Reading an antibody interface with a DUF3012 protein

The starting design is an antibody Fv, made of VH and VL chains, set against a DUF3012 domain-containing protein from Crocinitomicaceae. All structures and binding changes here come from a computer model, with nothing measured.

Target: MKKVILIAAVSMLALASCKKDYTCECTIDSEVYTYELKDVKKSDAKDACDAVGASWILAGGSCDFN

Starting design: VH: EVQLVESGGGLVQPGGSLRLSCEASEITLSDYIMNWVRQAPGKGLEWVSIINTDGITLYADSVKGRFTISRDNSKNTMYLQMNSLRAEDTAVYYCARFRGRIGFDFWGQGTLVTVSS VL: QSVLTQPPSVSAAPGQKVTISCSGSSSNTDLLFVSWYQQLPGTAPKLLIYDTKRYSSGIPDRFSGSKSGTSATLGITGLQTGDEADYYCGTFDFFNARTVFGGGTKLTVL

The two are predicted to dock like this:
């Protein structure tokens, strides 16, 4: 259904200012997987984490933006 | 032991409709993520639809707009309403429980849908 | 869109070993949670392996799983004629919010 923005966000953020590294920490059945969101604007990183988080919720997990 | 039993399959003409049922025993369906997976004769497995514990649903592109997954918790039964059926919808339809990182740990026996012009 | 590629068939003699591969073909296909299913003729699929572990003690230890990067492998040793079946890998594609199955591999025990 929805495409995760993580790859697209990286390619589309070349001109943005105030970029940092962020993490999106996703958990299912006590297993943790961390998406690293490198050199991106905070708002774009949060949007990407929320988008992939919807997929994790569908599958029984959850994600936290840090 | 946990059982999932599909019913409602049959022969239908293109453009017709069918409603499939999946009745569960030994588990409460609303506690689990449930799916329909189909298999055309001689072909592989194709995911069709999902309903999660919060009632969020998604569909494969091939069925979106024509099929609707739902459940009736009072009957411990999941449904697939199939409208505007096409020959390519001919398949055995399985209901299956999805468990997070484990995958599909329980499957029904399947019910055959034949769409014949 | 994500695709899981499996060989269409494999074969070996009783007592031998086979492996069945499952490869993601798109840049977004990390096999975070891969599962393997056995489908004996005329039956529903049955979960064999999740990630790299047998689903239950009822699955013979001749079945094993491994994965590396965007690839997963099902291994079957000590082949028996009862192992003739179709084998599928499957994963949940978190980027596209959907389950993807491989095309299936027919195992023939000669």
């Amino acid at each position: 259904m929805k495409k995760v923005i993580l790859i697209a966000a990286v390619s589309m953020l070349a001109l943005a200012s105030c970029k940092k590294d962020y993490t999106c920490e996703c958990t299912i059945d006590s297993e943790v997987y961390t998406y690293e969101l490198k050199d991106v604007k905070k708002s774009d990183a949060k949007d990407a984490c929320d988008a992939v988080g919807a997929s994790w919720i569908l599958a029984g997990g959850s994600c936290d933006f840090n | 032991e946990v059982q999932l039993v599909e019913s409602g399959g049959g022969l239908v003409q293109p453009g017709g409709s069918l409603r499939l049922s999946c009745e569960a025993s030994e588990i409460t369906l609303s506690d689990y993520i449930m799916n329909w997976v189909r298999q055309a004769p001689g072909k592989g497995l194709e995911w069709v639809s999902i309903i999660n514990t919060d009632g969020i649903t998604l569909y494969a592109d091939s069925v979106k707009g024509r099929f609707t997954i739902s459940r009736d918790n009072s009957k411990n039964t999941m449904y697939l309403q199939m409208n505007s059926l096409r020959a390519e919808d001919t398949a055995v339809y399985y209901c299956a429980r999805f468990r997070g990182r484990i995958g599909f740990d329980f499957w029904g026996q399947g019910t055959l849908v034949t769409v014949s012009s | 869109q994500s695709v899981l590629t499996q060989p269409p068939s494999v074969s070996a003699a009783p007592g031998q070993k086979v492996t069945i591969s499952c490869s993601g073909s798109s840049s977004n296909t990390d096999l975070l949670f891969v599962s393997w299913y056995q489908q004996l003729p005329g039956t529903a699929p049955k979960l064999l392996i999740y990630d790299t572990k047998r689903y239950s003690s009822g699955i013979p230890d001749r079945f094993s799983g491994s994965k590396s990067g965007t690839s997963a492998t099902l291994g079957i040793t000590g082949l028996q004629t009862g192992d003739e079946a179709d084998y599928y890998c499957g994963t949940f594609d978190f980027f596209n919010a959907r389950t993807v199955f491989g095309g299936g591999t027919k195992l023939t025990v000669l």

Numbering runs sequentially along each chain. The Fv sits against a target helix, with VH I50, N52, I56 and L58 around target L58, and VH I33 and F98 against target A59. VL F92 and F94 also lie on this helix. VL L32, F33 and F95 reach a largely aromatic patch of target I28, Y33, Y35 and W56, while VH R101 meets the acidic target D29 and E31.

Round 1. What does G to Y at position 100 of VH do?

Result: It is predicted to impair binding. The glycine in CDR-H3 only grazes target I28, D29 and A59, and the variant cannot be placed reliably. There may be too little room for a ring, or the loop may need glycine's flexibility.

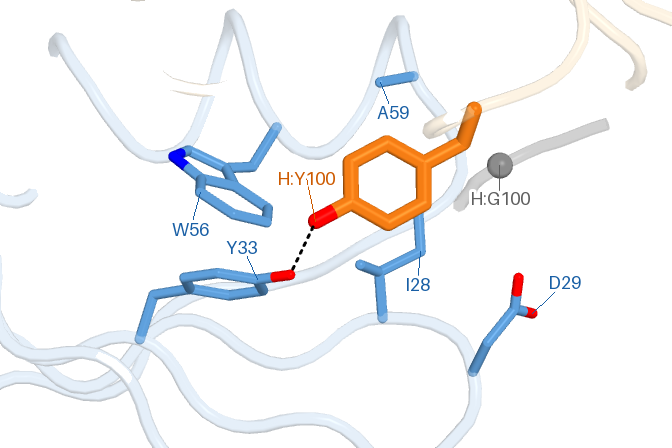
VH G to Y at position 100, with the old side chain gray, the new one orange, and target I28, D29, Y33, W56 and A59 blue. Only one of the repeated predictions is pictured each time, with dashes for its possible hydrogen bonds; the text goes by what most predictions agree on, which may be fewer bonds.

Round 2. What follows from F to R at position 94 and N to I at position 96, both in VL?

Result: The pair is predicted to impair binding greatly, leaving no dependable pose. F94 lies against target S55, W56 and A59 and hydrogen-bonds to S55 through its backbone, whereas N96 has no lasting contact. Arginine may suit this uncharged patch poorly, but the mutations are not separated.

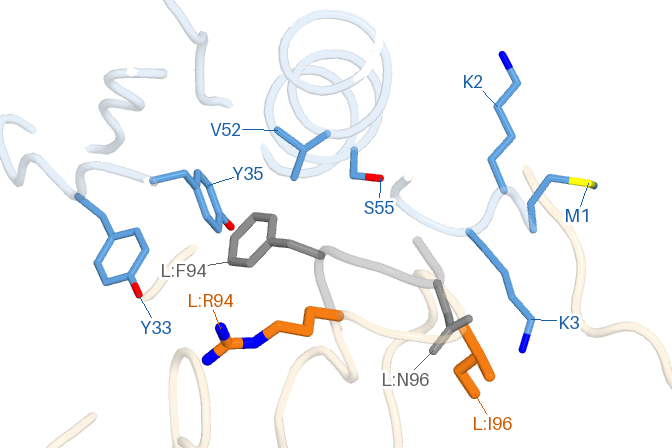
VL F to R at position 94 and N to I at position 96, overlaid on the earlier pose near target Y35, V52 and S55.

Round 3. How does VL fare with L to D at position 32 and F to E at position 92?

Result: This combination is predicted to impair binding. L32 touches target Y33 and W56, and F92 covers target S55, L58 and A59. The new pose is uncertain, but burying carboxylates against these mostly nonpolar surfaces would probably be costly.

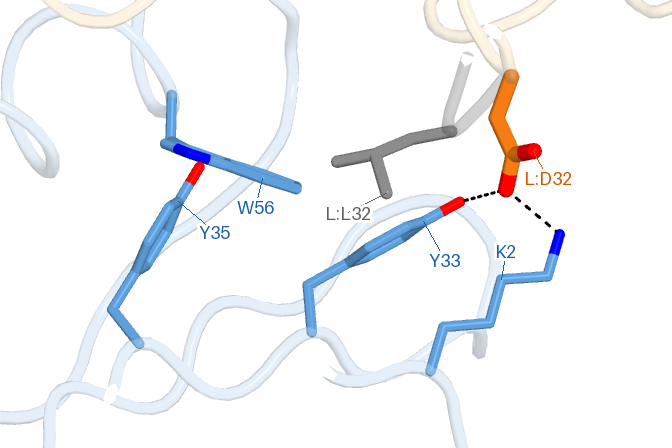
VL L to D at position 32, near target Y33, Y35 and W56.

Round 4. What about S to T at position 27 with F to L at position 92, both in VL?

Result: Together they are predicted to impair binding, and no reliable pose emerges. S27 makes no regular contact. Leucine keeps position 92 hydrophobic but may cover the helix less well than a flat ring.

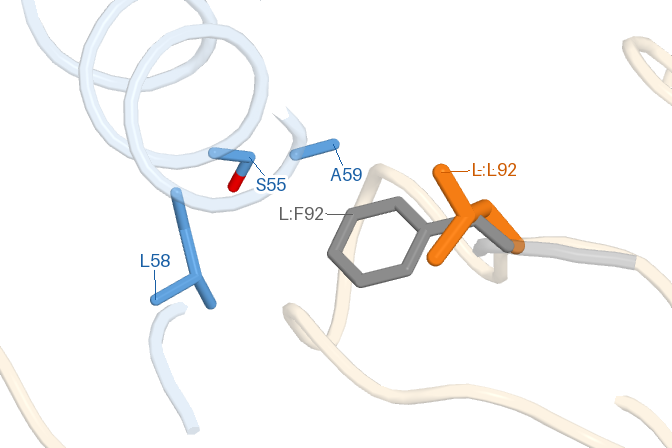
VL F to L at position 92, overlaid on the earlier pose beside target S55, L58 and A59.

Round 5. What happens with I to Q at position 33 of VH and F to T at position 33 of VL?

Result: These are predicted to impair binding sharply. The isoleucine rests on target A59, and the phenylalanine on target I28 and W56. Both replacements are more polar and may weaken nonpolar packing, though no trustworthy pose shows how.

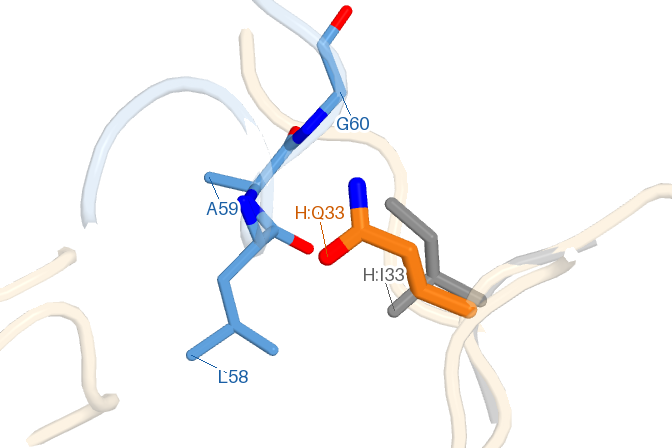
VH I to Q at position 33, overlaid on the earlier pose near target L58, A59 and G60.

Round 6. What is the effect of G to M at position 100 of VH with F to I at position 92 of VL?

Result: The change is predicted to impair binding severely, and the placement is unresolved. Added bulk near target I28 and A59, loss of the ring over the helix, or both could be responsible.

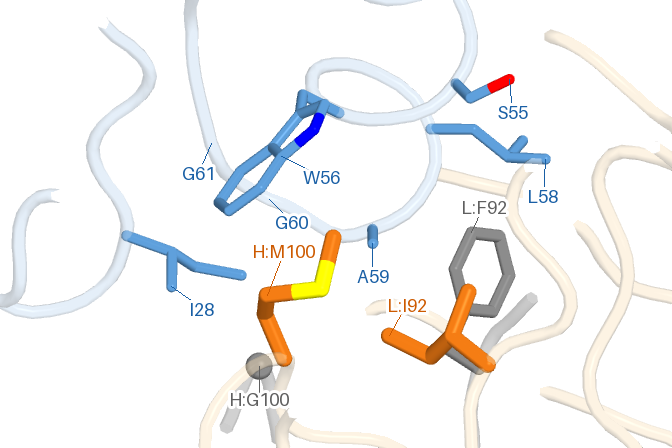
VH G to M at position 100 and VL F to I at position 92, overlaid on the earlier pose near target I28, S55, L58 and A59.

Round 7. How do F to W at position 94 and F to A at position 95 of VL perform?

Result: They too are predicted to impair binding greatly. Tryptophan may crowd the site at target S55 and W56, while alanine removes the ring that meets target Y35. With no firm pose, neither explanation can be singled out.

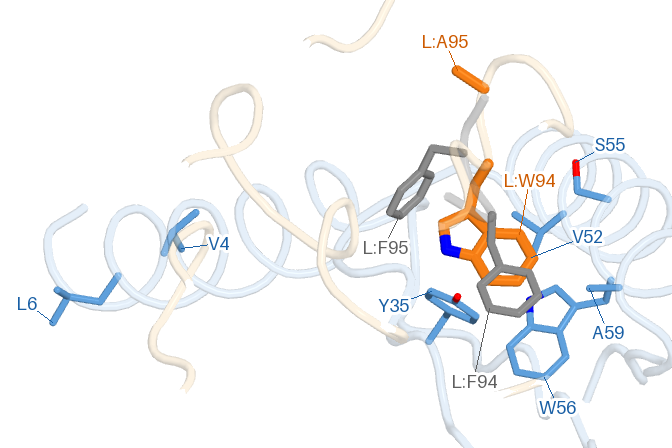
VL F to W at position 94 and F to A at position 95, near target Y35, V52, S55 and W56.

Round 8. What comes of I to V at position 56 of VH with F to L at position 92 of VL?

Result: The mutations are predicted to impair binding. Both shrink side chains that touch target L58, plausibly loosening its enclosure, although the variant's position is uncertain.

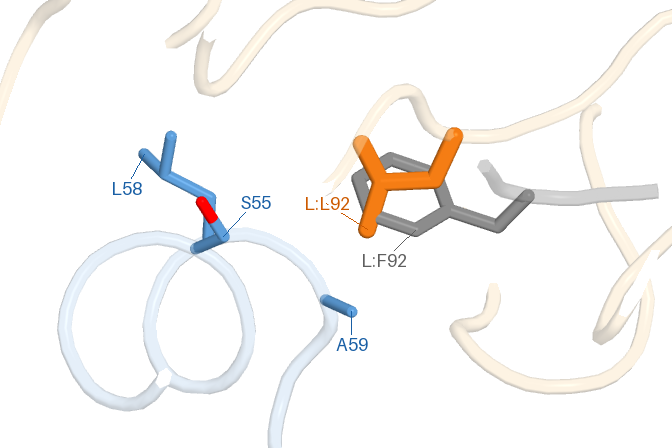
VL F to L at position 92, beside target S55, L58 and A59.

Round 9. What if VH takes G to D at position 100 and VL takes F to L at position 94?

Result: This is predicted to impair binding heavily, again without a credible pose. Aspartate could be repelled by target D29, and leucine gives up the aromatic contact with target W56. Either might contribute.

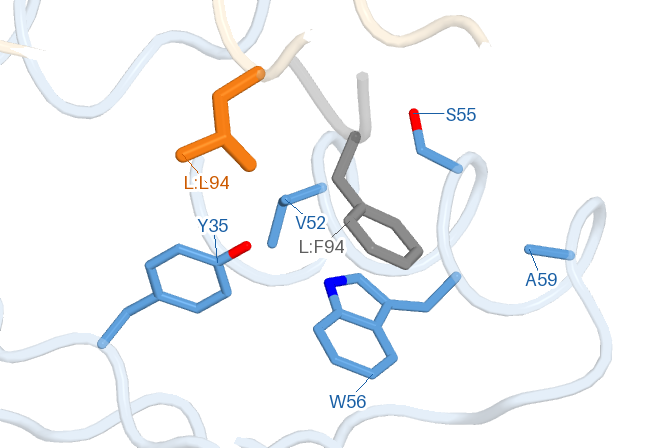
VL F to L at position 94, overlaid on the earlier pose near target S55, W56 and A59.

Round 10. What does F to S at position 92 of VL do alone?

Result: By itself it is predicted to impair binding greatly. No dependable pose remains, but the outcome isolates this position. Small, polar serine presumably cannot replace the ring's coverage of target S55, L58 and A59.

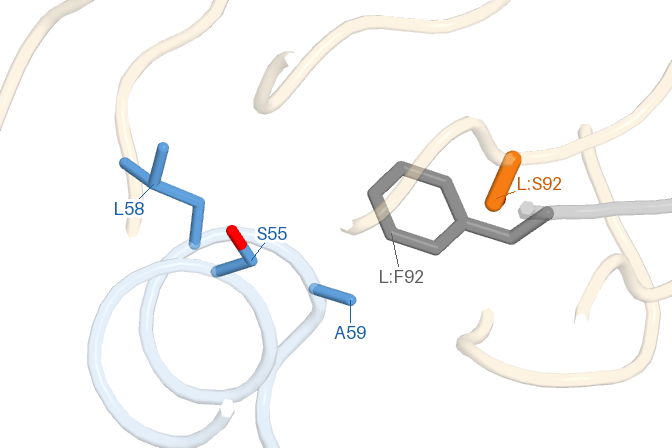
VL F to S at position 92, beside target S55, L58 and A59.

Round 11. How does R to K at position 101 of VH compare?

Result: It is predicted to leave binding about unchanged. Lysine forms a salt bridge with target E31 but loses arginine's contacts with target D29, including a backbone hydrogen bond. Elsewhere, VL F95 gains contact with target V52. The changes may cancel, and the starting design remains the running best.

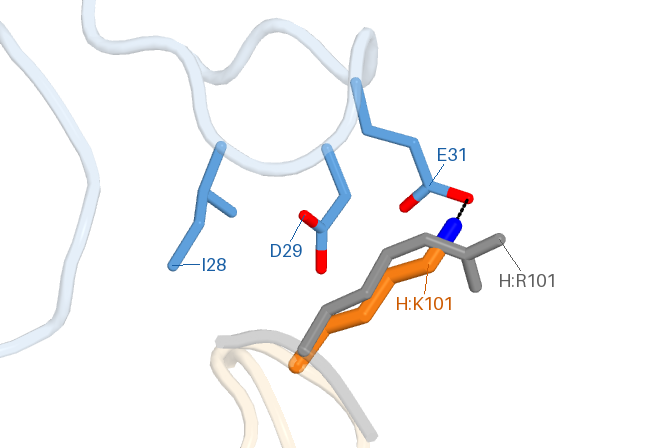
VH R to K at position 101, near target I28, D29 and E31.

Round 12. What about L to I at position 32 of VL?

Result: This mutation is predicted to improve binding and is carried into the running best. Isoleucine touches the same target Y33 and W56, while VH R101 loses its hold on target D29. The contacts do not explain the gain, though the different branching may fit the rings better.

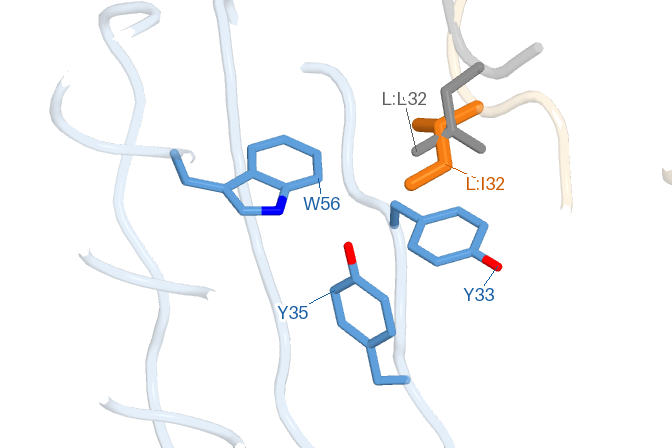
VL L to I at position 32, near target Y33, Y35 and W56.

Round 13. What follows from M to L at position 34 and R to K at position 101, both in VH?

Result: The pair is predicted to improve binding, and both join the running best. Position 34 has no lasting target contact before or after. Arginine here touches only target E31, whereas lysine salt-bridges to it and also reaches target D29. That may help, but lysine was neutral in round 11, and an indirect effect of L34 is possible.

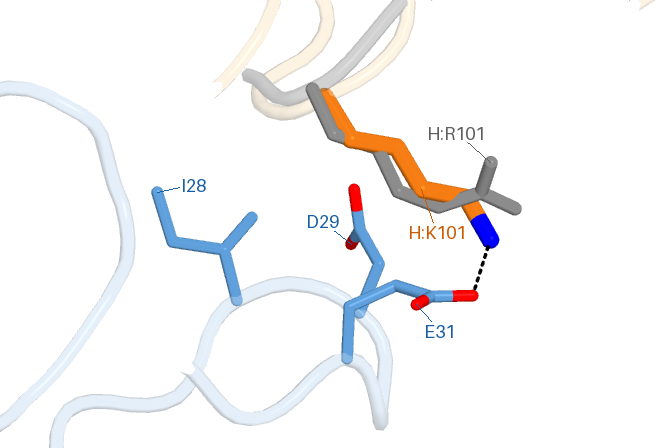
VH R to K at position 101, beside target I28, D29 and E31.

Round 14. How does R to S at position 99 of VH combine with F to V at position 94 of VL?

Result: The combination is predicted to impair binding greatly. Position 99 only brushes the target either way. Valine keeps the backbone hydrogen bond to target S55 and contact with W56, but no longer nestles against S55, and VL I32 loses target W56. New hydrogen bonds from VH N52 and G100 to the target backbone apparently do not compensate.

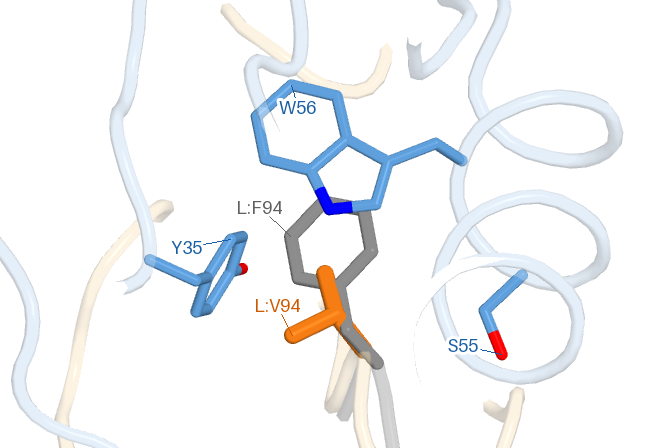
VL F to V at position 94 near target Y35, S55 and W56, with the old binder overlaid on the new pose.

Round 15. What does I to K at position 32 of VL do?

Result: Lysine is predicted to impair binding severely. It still touches target Y33 and W56 and even reaches Y35, while VL F33 loses target E31. Extra contact need not help: burying a charge among these rings probably costs more than it returns.

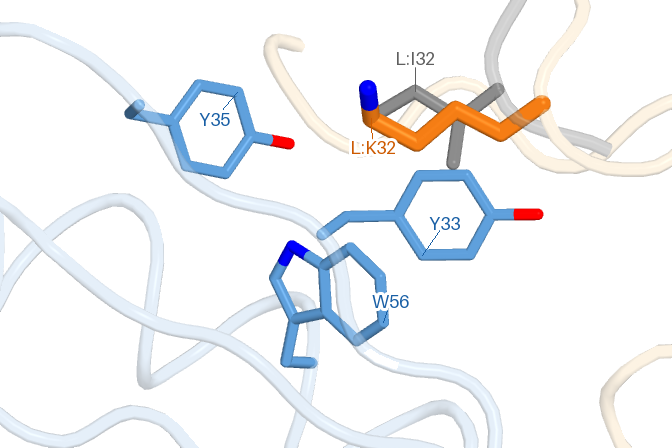
VL I to K at position 32, near target Y33, Y35 and W56.

Round 16. What happens with L to A at position 58 of VH and F to I at position 95 of VL?

Result: Together they are predicted to improve binding, so the running best takes both. Alanine only skims target L58, and isoleucine trades contact with target Y35 and V52 for a light touch on V52 and S55. Meanwhile VH N52 gains a hydrogen bond to the backbone of target I57, and VL A97 meets target S55. Less bulk may let the Fv settle better, though neither mutation is tested alone.

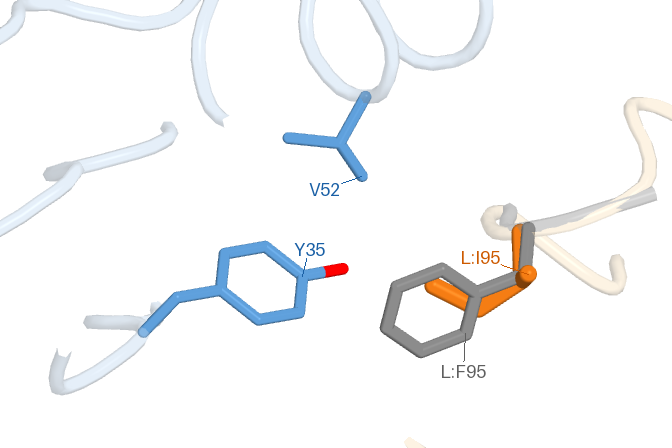
VL F to I at position 95, near target Y35 and V52.

Round 17. What about I to P at position 56 of VH with F to I at position 33 of VL?

Result: These are predicted to impair binding. Proline scarcely reaches target L58, and isoleucine only grazes target I28, where phenylalanine covered I28, E31 and W56. VL D30 also loses its hydrogen bond to target Y33, and VL F94 its packing against target S55. Thinner coverage on both sides is a likely cause.

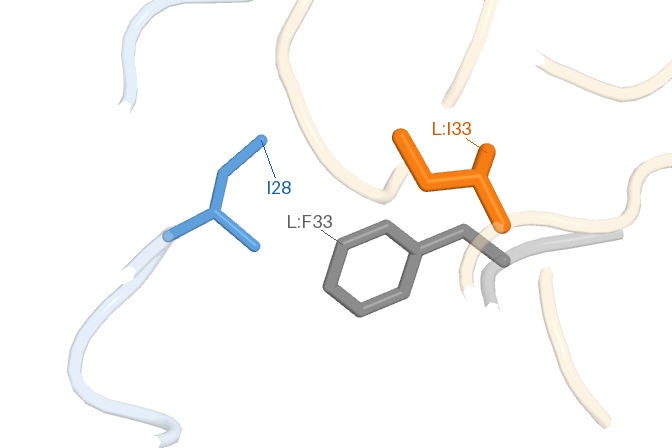
VL F to I at position 33 beside target I28, with the old binder overlaid on the new pose.

Round 18. How does VH fare with N to L at position 52 and R to I at position 99?

Result: The mutations are predicted to impair binding greatly. Leucine touches target I57 and L58 but cannot make asparagine's hydrogen bond to the I57 backbone, and position 99 loses its faint touch on target D29. VH I33 parts from target A59, and VH I50 and I56 from target L58, suggesting that the grip on the helix is disturbed.

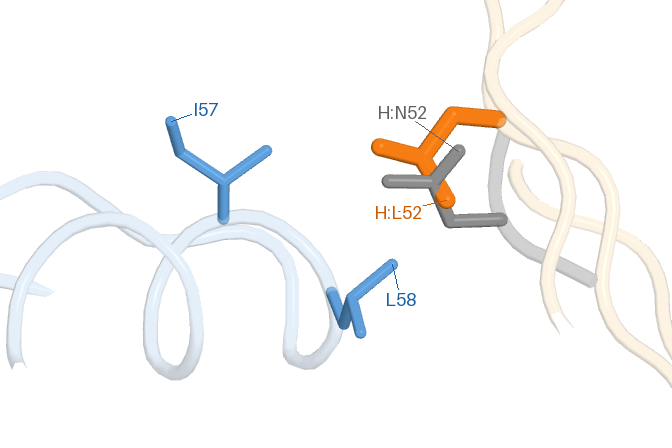
VH N to L at position 52, beside target I57 and L58.

The overall best is the round 16 design, carrying VH L34, A58 and K101 with VL I32 and I95. It has a confidently modelled interface and is predicted to bind far better than the start.

Final design: VH: EVQLVESGGGLVQPGGSLRLSCEASEITLSDYILNWVRQAPGKGLEWVSIINTDGITAYADSVKGRFTISRDNSKNTMYLQMNSLRAEDTAVYYCARFRGKIGFDFWGQGTLVTVSS VL: QSVLTQPPSVSAAPGQKVTISCSGSSSNTDLIFVSWYQQLPGTAPKLLIYDTKRYSSGIPDRFSGSKSGTSATLGITGLQTGDEADYYCGTFDFINARTVFGGGTKLTVL

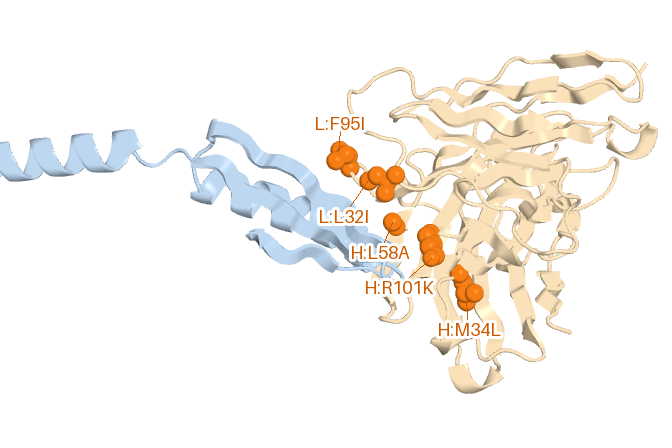
The final complex, with the target pale blue, the binder pale orange, and side chains that differ from the start as orange spheres.

For this target, the predictions favor nonpolar cover from S55 to A59 on its helix and over its neighboring I28 and Y33. That means phenylalanine at VL 33, 92 and 94, isoleucine at VL 32, and the hydrophobic VH I33, I50, I56 and F98 around target L58 and A59. The evidence is most direct for VL 32 and 92, which were mutated alone.

Polar groups in the favored design have specific partners: VH K101 with target D29 and E31, VH N52 with the target I57 backbone, and VL D30 with target Y33. Smaller side chains at VH 58 and VL 95 are favored as a pair. The predictions argue against charge at VL 32, replacing the rings at VL 92 and 94, and putting anything larger than glycine at VH 100.